Mutating a minibinder against the ascorbate-specific PTS system EIIA component

This site on the ascorbate-specific PTS system EIIA component from Selenomonadaceae posed a mixed chemical problem. Greasy side chains lay among histidines and arginines, spread over helices and loops, so a binder had to cover nonpolar surface while accommodating the polar groups beside it.

Target sequence: MLGELLTKDTVRLNVKVKNWEEAIRMGGQLLVQEDAVEQSYVEAMVRAVKELGPYIVIAPGFAMPHARAEDGVKKIAMSLLTLESPVAFGNPDNDPVAMVICLAAVDHTTHIKAMRELAVFLNDADKMRQIKSTREVNDILALIQV

Starting minibinder, 67 residues: SRKEQFEKYLKEAKRSVKVIRKAKKKGGISKNVALNLTNLLIREFKADYPKEQGEQAKKELLEELNK

Modelled complex:
Amino acid sequence: MLGELLTKDTVRLNVKVKNWEEAIRMGGQLLVQEDAVEQSYVEAMVRAVKELGPYIVIAPGFAMPHARAEDGVKKIAMSLLTLESPVAFGNPDNDPVAMVICLAAVDHTTHIKAMRELAVFLNDADKMRQIKSTREVNDILALIQV
Amino acid sequence: SRKEQFEKYLKEAKRSVKVIRKAKKKGGISKNVALNLTNLLIREFKADYPKEQGEQAKKELLEELNK
Repeated sequence: MLGELLTKDTVRLNVKVKNWEEAIRMGGQLLVQEDAVEQSYVEAMVRAVKELGPYIVIAPGFAMPHARAEDGVKKIAMSLLTLESPVAFGNPDNDPVAMVICLAAVDHTTHIKAMRELAVFLNDADKMRQIKSTREVNDILALIQV
Repeated sequence: SRKEQFEKYLKEAKRSVKVIRKAKKKGGISKNVALNLTNLLIREFKADYPKEQGEQAKKELLEELNK
């Protein structure tokens, strides 16, 4: 799943952003550019953090912004950003965030399966270290395909 | 039906929580990371289903995580 969704067009490394909202908007805009989501989905991801707090910051340095399929998902998609300078999302246990994966899922089953793959992904400390340190998109694509 | 879809999604979510639990037991992810991932799934059920079903999903997913 991850190796199919992340491409040279949906991965951006060492991105400069001023704050968490810019990070979400930039990652979400990659999904818009893939024609995977409406702009309303990007706005919904930002609104969810503003209204509900930073519940999408799930591991140290790692956030997975997402909203509901009804907010404008057209097809399953994923984007990955690594941030040049980590930013705070307001989650004291896991801030600052250096990696942001935006997820769009068409239904509950797809969303649930993505969570499962993320658990496997986060379980591999060597891959996580390499992804955070590389400046080359092709390195990330090779690591995810395994 | 809506009830059949809920049971299908809950069964799939329990499978995902089983994977999360095994990763936690192997030390690959922390207890807090495992709980955060499980809570994301619970939030989806509470957002899309009536209160009773949302609480059922919360109970069953947390039970699966703590096996």

All structures and outcomes here were computed, and none was confirmed by experiment. Each trial was built on and compared with the incumbent, the best design so far, and mutations were carried forward only where stated. Residues discussed with numbers up to 48 are the binder's, and higher numbers are the target's.

Trial 1 changed Y to F at position 9, in the binder's first helix, where tyrosine rested against target H108. The binder ended up binding worse in the prediction. F9 kept H108 and reached I112, while binder E44 gained a hydrogen bond to H108 and E12 slipped off I112. Since only a hydroxyl was removed, the position may have preferred a polar tip.

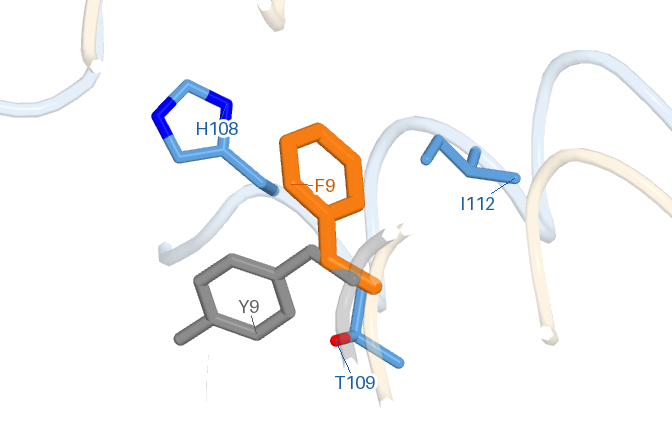
Y to F at position 9, with the old side chain gray, the new one orange, and target H108, T109 and I112 blue. Throughout, dashed lines are the polar contacts of just the one model drawn; the text follows the consensus of the predictions, so the two can differ.

Trial 2 changed E to K at position 12, where glutamate touched target I112 and held R116 through a salt bridge and a backbone hydrogen bond. This was flagged as a possible no-op for predicted affinity. K12 lost both links to R116 but kept I112 and hydrogen-bonded to T109, suggesting that the salt bridge was replaceable.

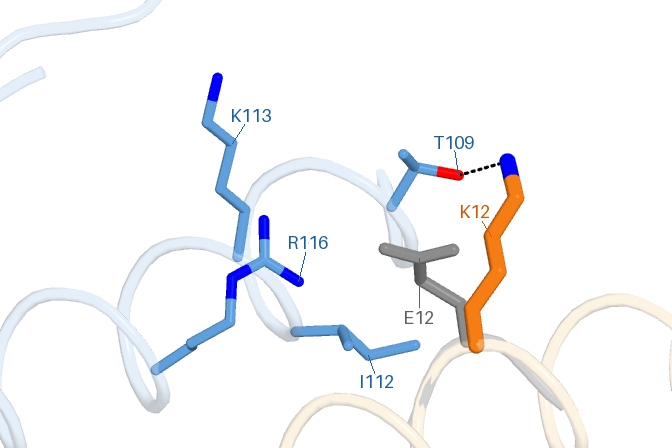
E to K at position 12, with target T109, I112, K113 and R116.

Trial 3 changed L to F at position 40, in the second helix, where leucine nestled among target Y55, I58, H66 and M115. Modelled affinity seemed far lower than the incumbent's. The ring reached I56, M64 and H111 but lost I58, and binder E12 lost its backbone bond to R116. Fitting the pocket probably mattered more than touching extra residues.

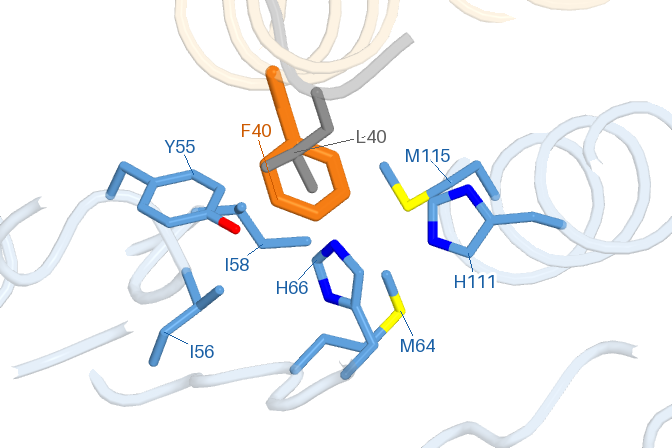
L to F at position 40, with target Y55, I56, I58, M64, H66, H111 and M115.

Trial 4 combined E to Q at position 12, the partner of target R116, with L to H at position 40, in the pocket around I58. So mutated, the binder was expected to bind far less strongly. Q12 traded R116 for T109, while H40 hydrogen-bonded to the Y55 backbone and lost I58. A polar ring in a largely greasy pocket was a plausible cause, though neither mutation was tested alone.

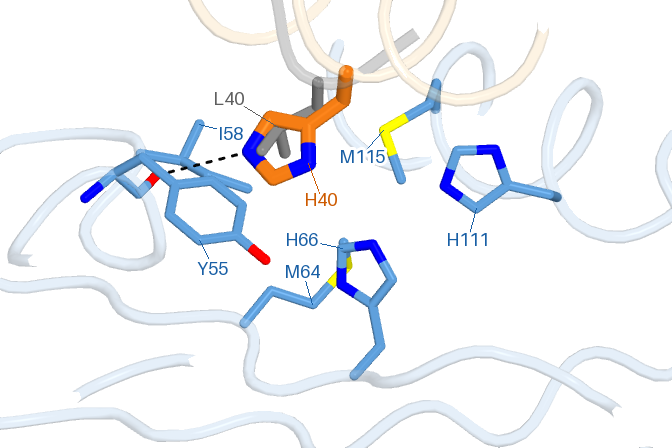
L to H at position 40, with target Y55, I58, H66 and M115.

Trial 5 changed E to W at position 12 and S to Y at position 16. Both originals contacted target I112 and R116, the serine through hydrogen bonds. As for this pair, predicted binding ended up far worse. The variant could not be placed reliably, so crowding by the large rings remained a guess.

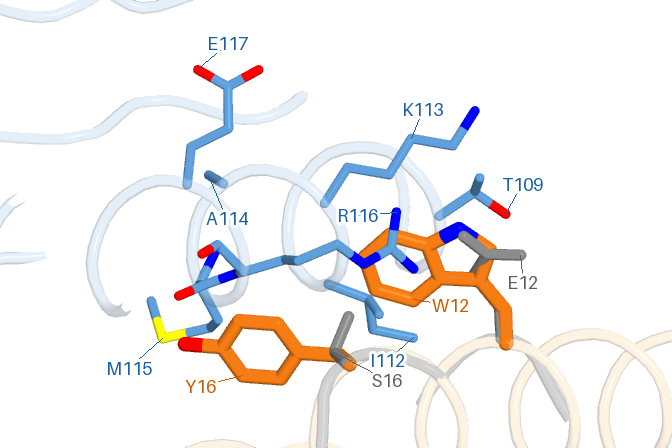
E to W at position 12 and S to Y at position 16, laid onto the incumbent's pose near target I112, M115 and R116.

Trial 6 changed N to E at position 36 and R to Y at position 43. N36 had hydrogen-bonded to the backbone of target I58, and R43 had leaned on Y55. The prediction flagged a possible large affinity loss. No dependable bound arrangement emerged, leaving no contacts to explain it.

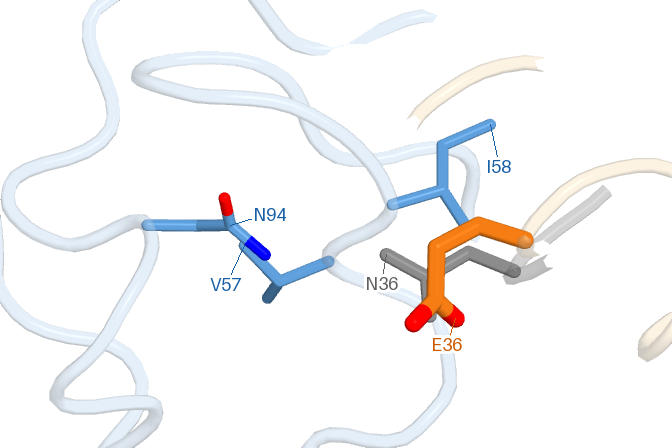
N to E at position 36, with target V57, I58 and N94.

Trial 7 changed E to R at position 12, which touched target I112 and R116, and R to K at position 43, which touched Y55. Computed affinity appeared lower than the incumbent's. R12 made only a hydrogen bond to T109, while K43 stayed on Y55. Losing I112 may have hurt, but the shorter lysine could also have contributed.

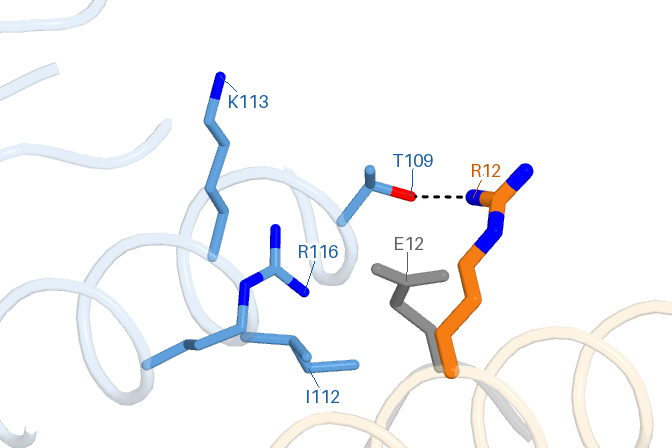
E to R at position 12, with target T109, I112, K113 and R116.

Trial 8 changed G to I at position 28, a loop residue whose backbone hydrogen-bonded to target N123, and A to Y at position 47, which grazed R68. With these mutations, the binder was predicted to bind far less strongly. Both new side chains settled against those same partners, but binder E12 lost I112 and I29 lost L122. The added bulk perhaps unseated existing contacts.

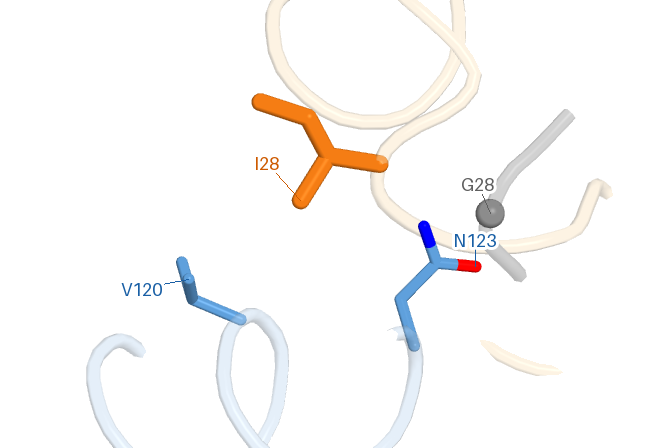
G to I at position 28, with target V120 and N123.

Trial 9 changed E to M at position 12, beside target I112 and R116, and I to R at position 29, which lay against L122 and N123. Modelled binding ended up worse. M12 touched T109 and I112, R29 found no lasting partner, and binder S16 lost its bond to the I112 backbone. New hydrogen bonds from binder E44 apparently could not offset the losses.

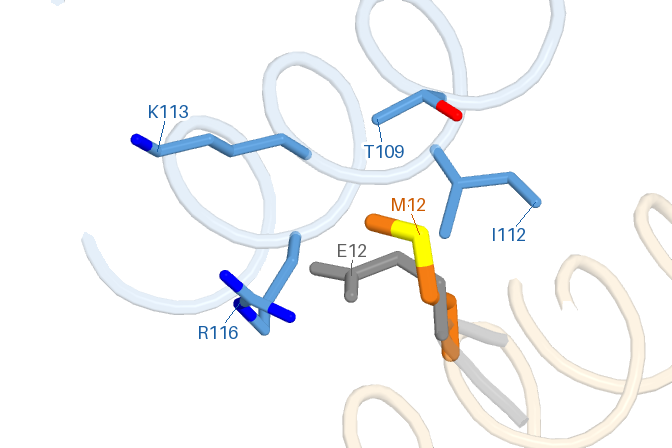
E to M at position 12, with target T109, I112, K113 and R116.

Trial 10 changed R to N at position 43, where arginine lay along target Y55. The computed result flagged a possible affinity loss. N43 made no stable contact, probably because it was too short to reach the ring.

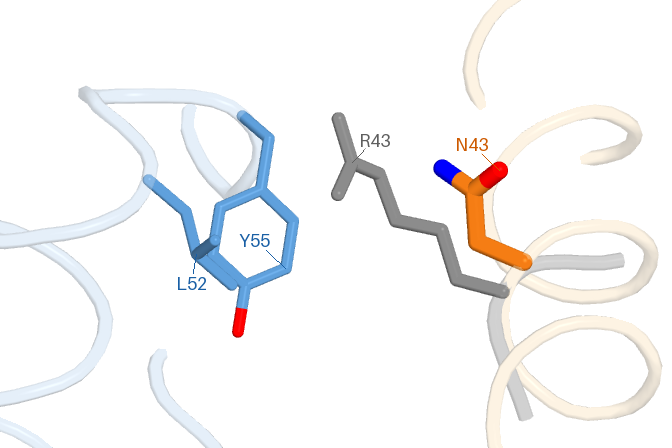
R to N at position 43, with target L52 and Y55.

Trial 11 changed S to T at position 16, where serine hydrogen-bonded to target R116 and the I112 backbone. Predicted affinity seemed about the same as the incumbent's. T16 preserved both bonds and also touched M115, while binder L37 reached L122. There was apparently room for a methyl group, but little reward for it alone.

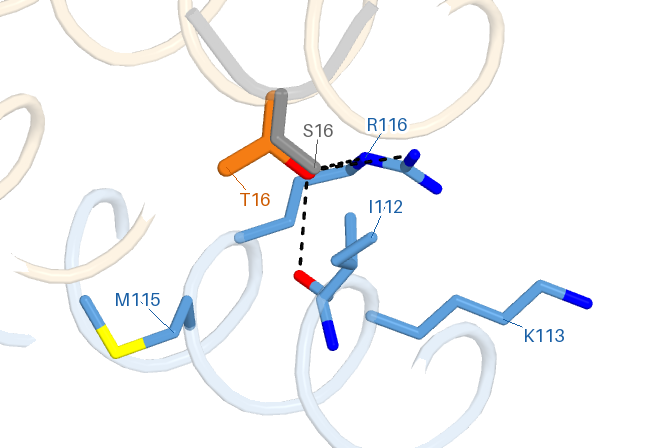
S to T at position 16, with target I112, K113, M115 and R116.

Trial 12 changed L to V at position 40, where leucine spanned target Y55, I58, H66 and M115. The mutated binder was expected to bind less strongly. V40 retained only M115, suggesting that a nonpolar residue here also needed enough reach.

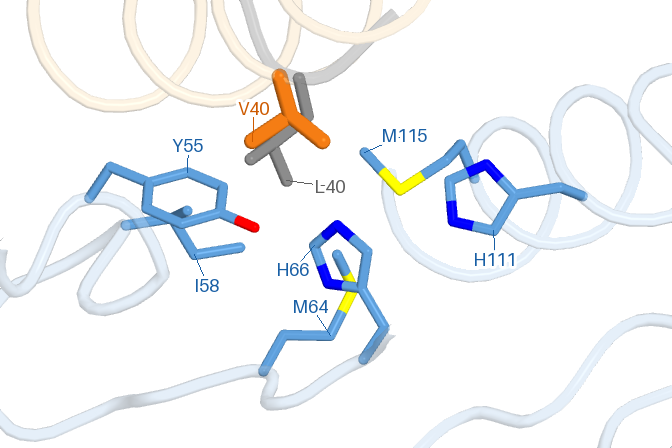
L to V at position 40, with target Y55, I58, H66 and M115.

Trial 13 changed Y to H at position 9, next to target H108. In the prediction, the binder ended up binding about as well as before. H9 kept H108 and hydrogen-bonded to T109, and binder F45 met H108 and I112. This fitted the idea that position 9 preferred a polar group.

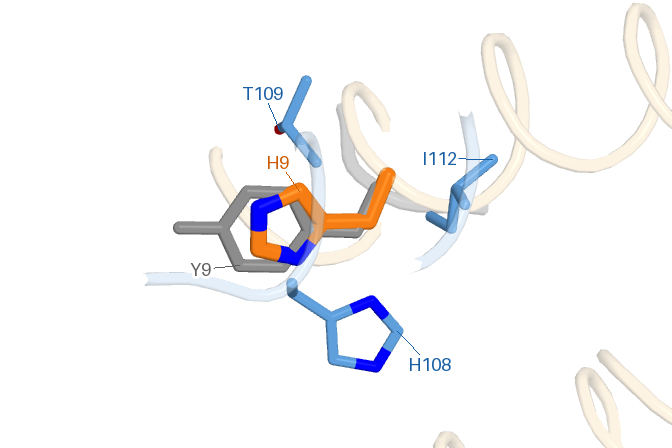
Y to H at position 9, with target H108, T109 and I112.

Trial 14 changed L to A at position 40, in the pocket around target I58, and A to V at position 47, at the edge of R68. The pair was flagged for a possible large loss of predicted affinity. V47 made fuller contact with R68, but A40 merely brushed M115. The emptied pocket was the likelier cause, given trial 12, although the two effects were not separated.

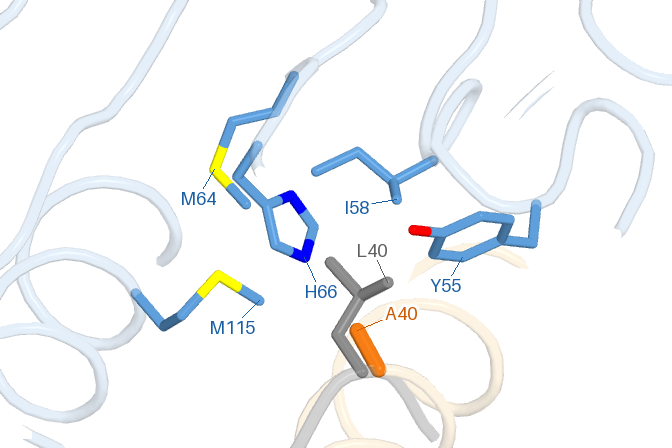
L to A at position 40, with target Y55, I58, M64, H66 and M115.

Trial 15 changed Y to E at position 9, against target H108, and S to T at position 16, bonded to I112 and R116. Modelled affinity appeared higher, and the double mutant became the incumbent. E9 hydrogen-bonded to H108 as binder D48 let go of it. T16 kept serine's bonds and added M115, and binder L37 gained M115 and L122, though G28 lost N123. Threonine alone had been neutral, so the gain presumably came from glutamate or from the combination.

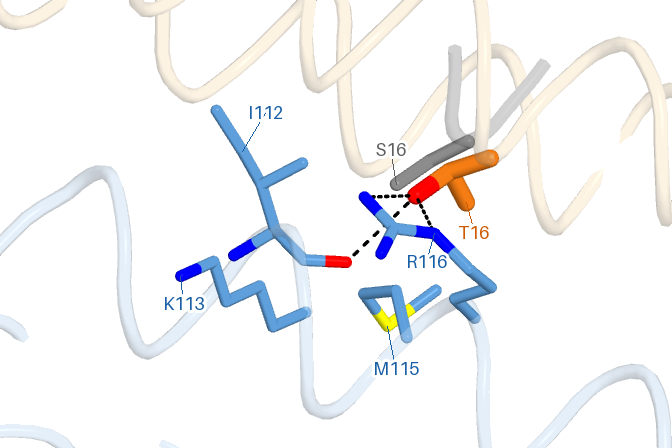
S to T at position 16, with target I112, K113, M115 and R116.

Trial 16 changed Q to L at position 5, which skimmed target T109, and F to A at position 45, which now rested on H108 and I112. So mutated, the binder was predicted to bind less strongly. Neither replacement held a target contact, and binder L37 lost L122. Removing the aromatic cover was a plausible explanation, though not an isolated one.

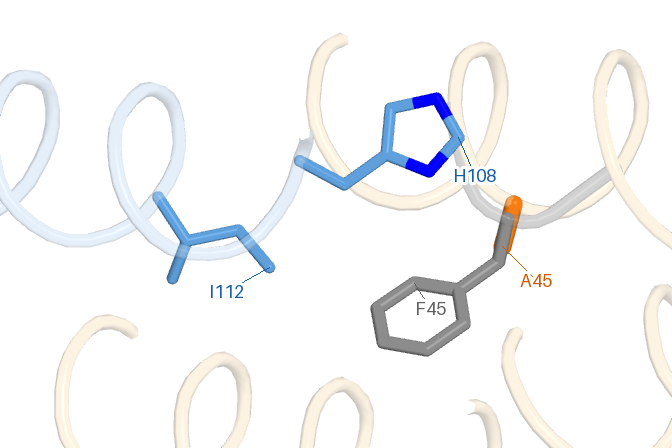
F to A at position 45, with target H108 and I112.

Trial 17 changed K to S at position 31, where lysine had no regular partner on the target. It was flagged as a possible no-op for computed affinity. Serine had no partner either, consistent with a position outside the interface.

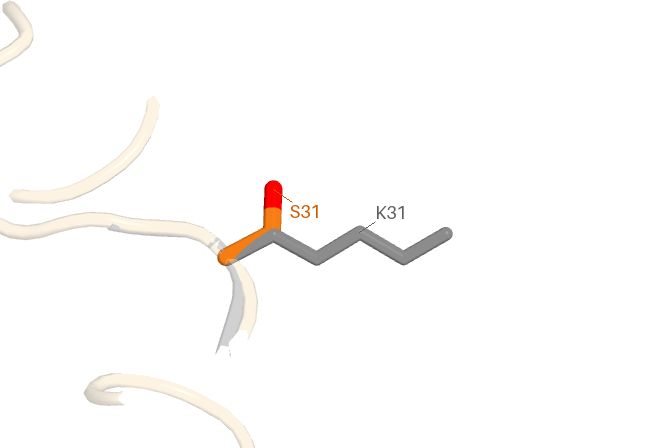
K to S at position 31, with no target residue near enough to draw.

Trial 18 changed E to P at position 44, where glutamate touched target H108 and H111. Predicted affinity seemed higher, and the proline joined E9 and T16 in the incumbent. P44 touched only H108, while binder L37 lost A119 and F45 lost I112. A close approach between the positive charges of binder R15 and target R116 disappeared, but that had also happened without benefit in trial 17. The contacts did not explain the gain, and proline usually strains a helix.

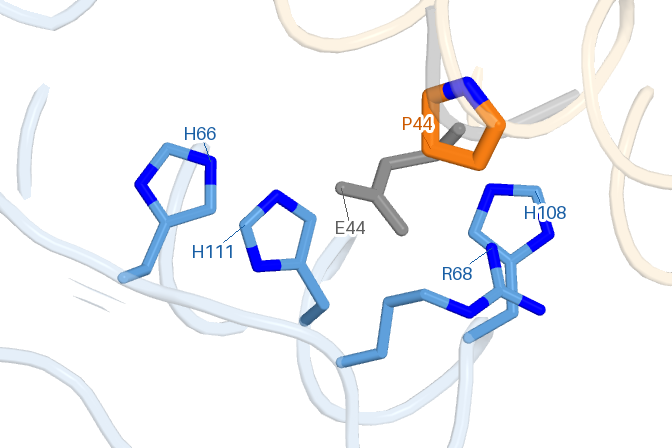
E to P at position 44, with target H66, R68, H108 and H111.

Trial 19 changed A to T at position 13, which sat against target I112, and R to N at position 15, which scarcely reached R116. As for these mutations, modelled binding ended up far worse. T13 only grazed I112, N15 made no lasting contact, and binder E12 lost K113 and its salt bridge to R116. The branched threonine may have nudged the helix aside, but either mutation could have been responsible.

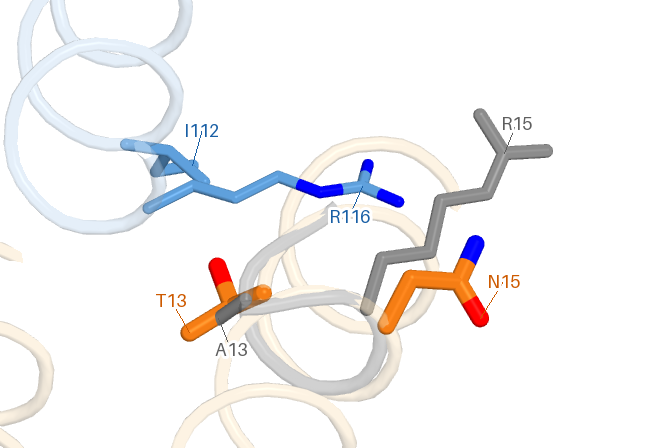
A to T at position 13 and R to N at position 15, with target I112 and R116.

The best design overall came from trial 18, carrying Y to E at position 9, S to T at position 16 and E to P at position 44. It was predicted to bind far better than the starting design, with a confidently modelled interface.

Final sequence: SRKEQFEKELKEAKRTVKVIRKAKKKGGISKNVALNLTNLLIRPFKADYPKEQGEQAKKELLEELNK

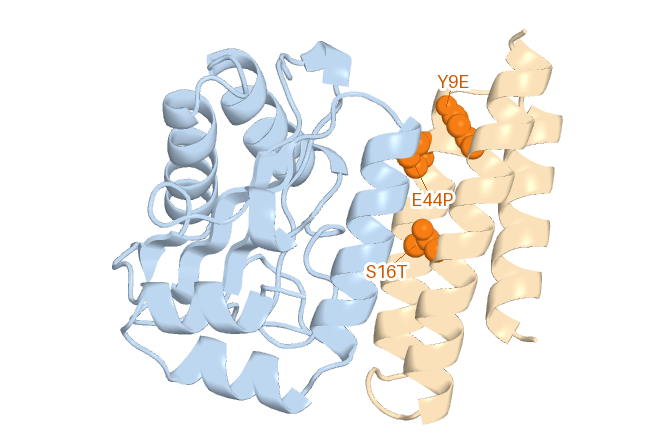
The final complex, with the target pale blue, the binder pale orange and the mutated side chains as orange spheres.

The predictions favored a closely fitted nonpolar core. Its clearest requirement was leucine at binder position 40, against target Y55, I58, H66 and M115, since every variant with a larger, smaller or more polar residue there fared worse. Binder L37 and L41, never mutated, extended that core, while A13, I29 and F45 covered target I112, L122 and H108 respectively. The evidence for keeping those last three came only from paired mutations.

Around the core, the predictions favored a hydrogen-bonding side chain at position 9 facing target H108, a small hydroxyl-bearing one at 16 for the I112 backbone and R116, and a long arginine at 43 over Y55. Proline was favored at 44 for unclear reasons. Binder N36 retained its bond to the I58 backbone and D48 its salt bridge to R68, whereas position 12 tolerated lysine and position 31 tolerated serine. The changes to avoid were reshaping position 40, stripping the polar group from 9, shortening 43, and adding bulky pairs at 12 and 16 or at 28 and 47.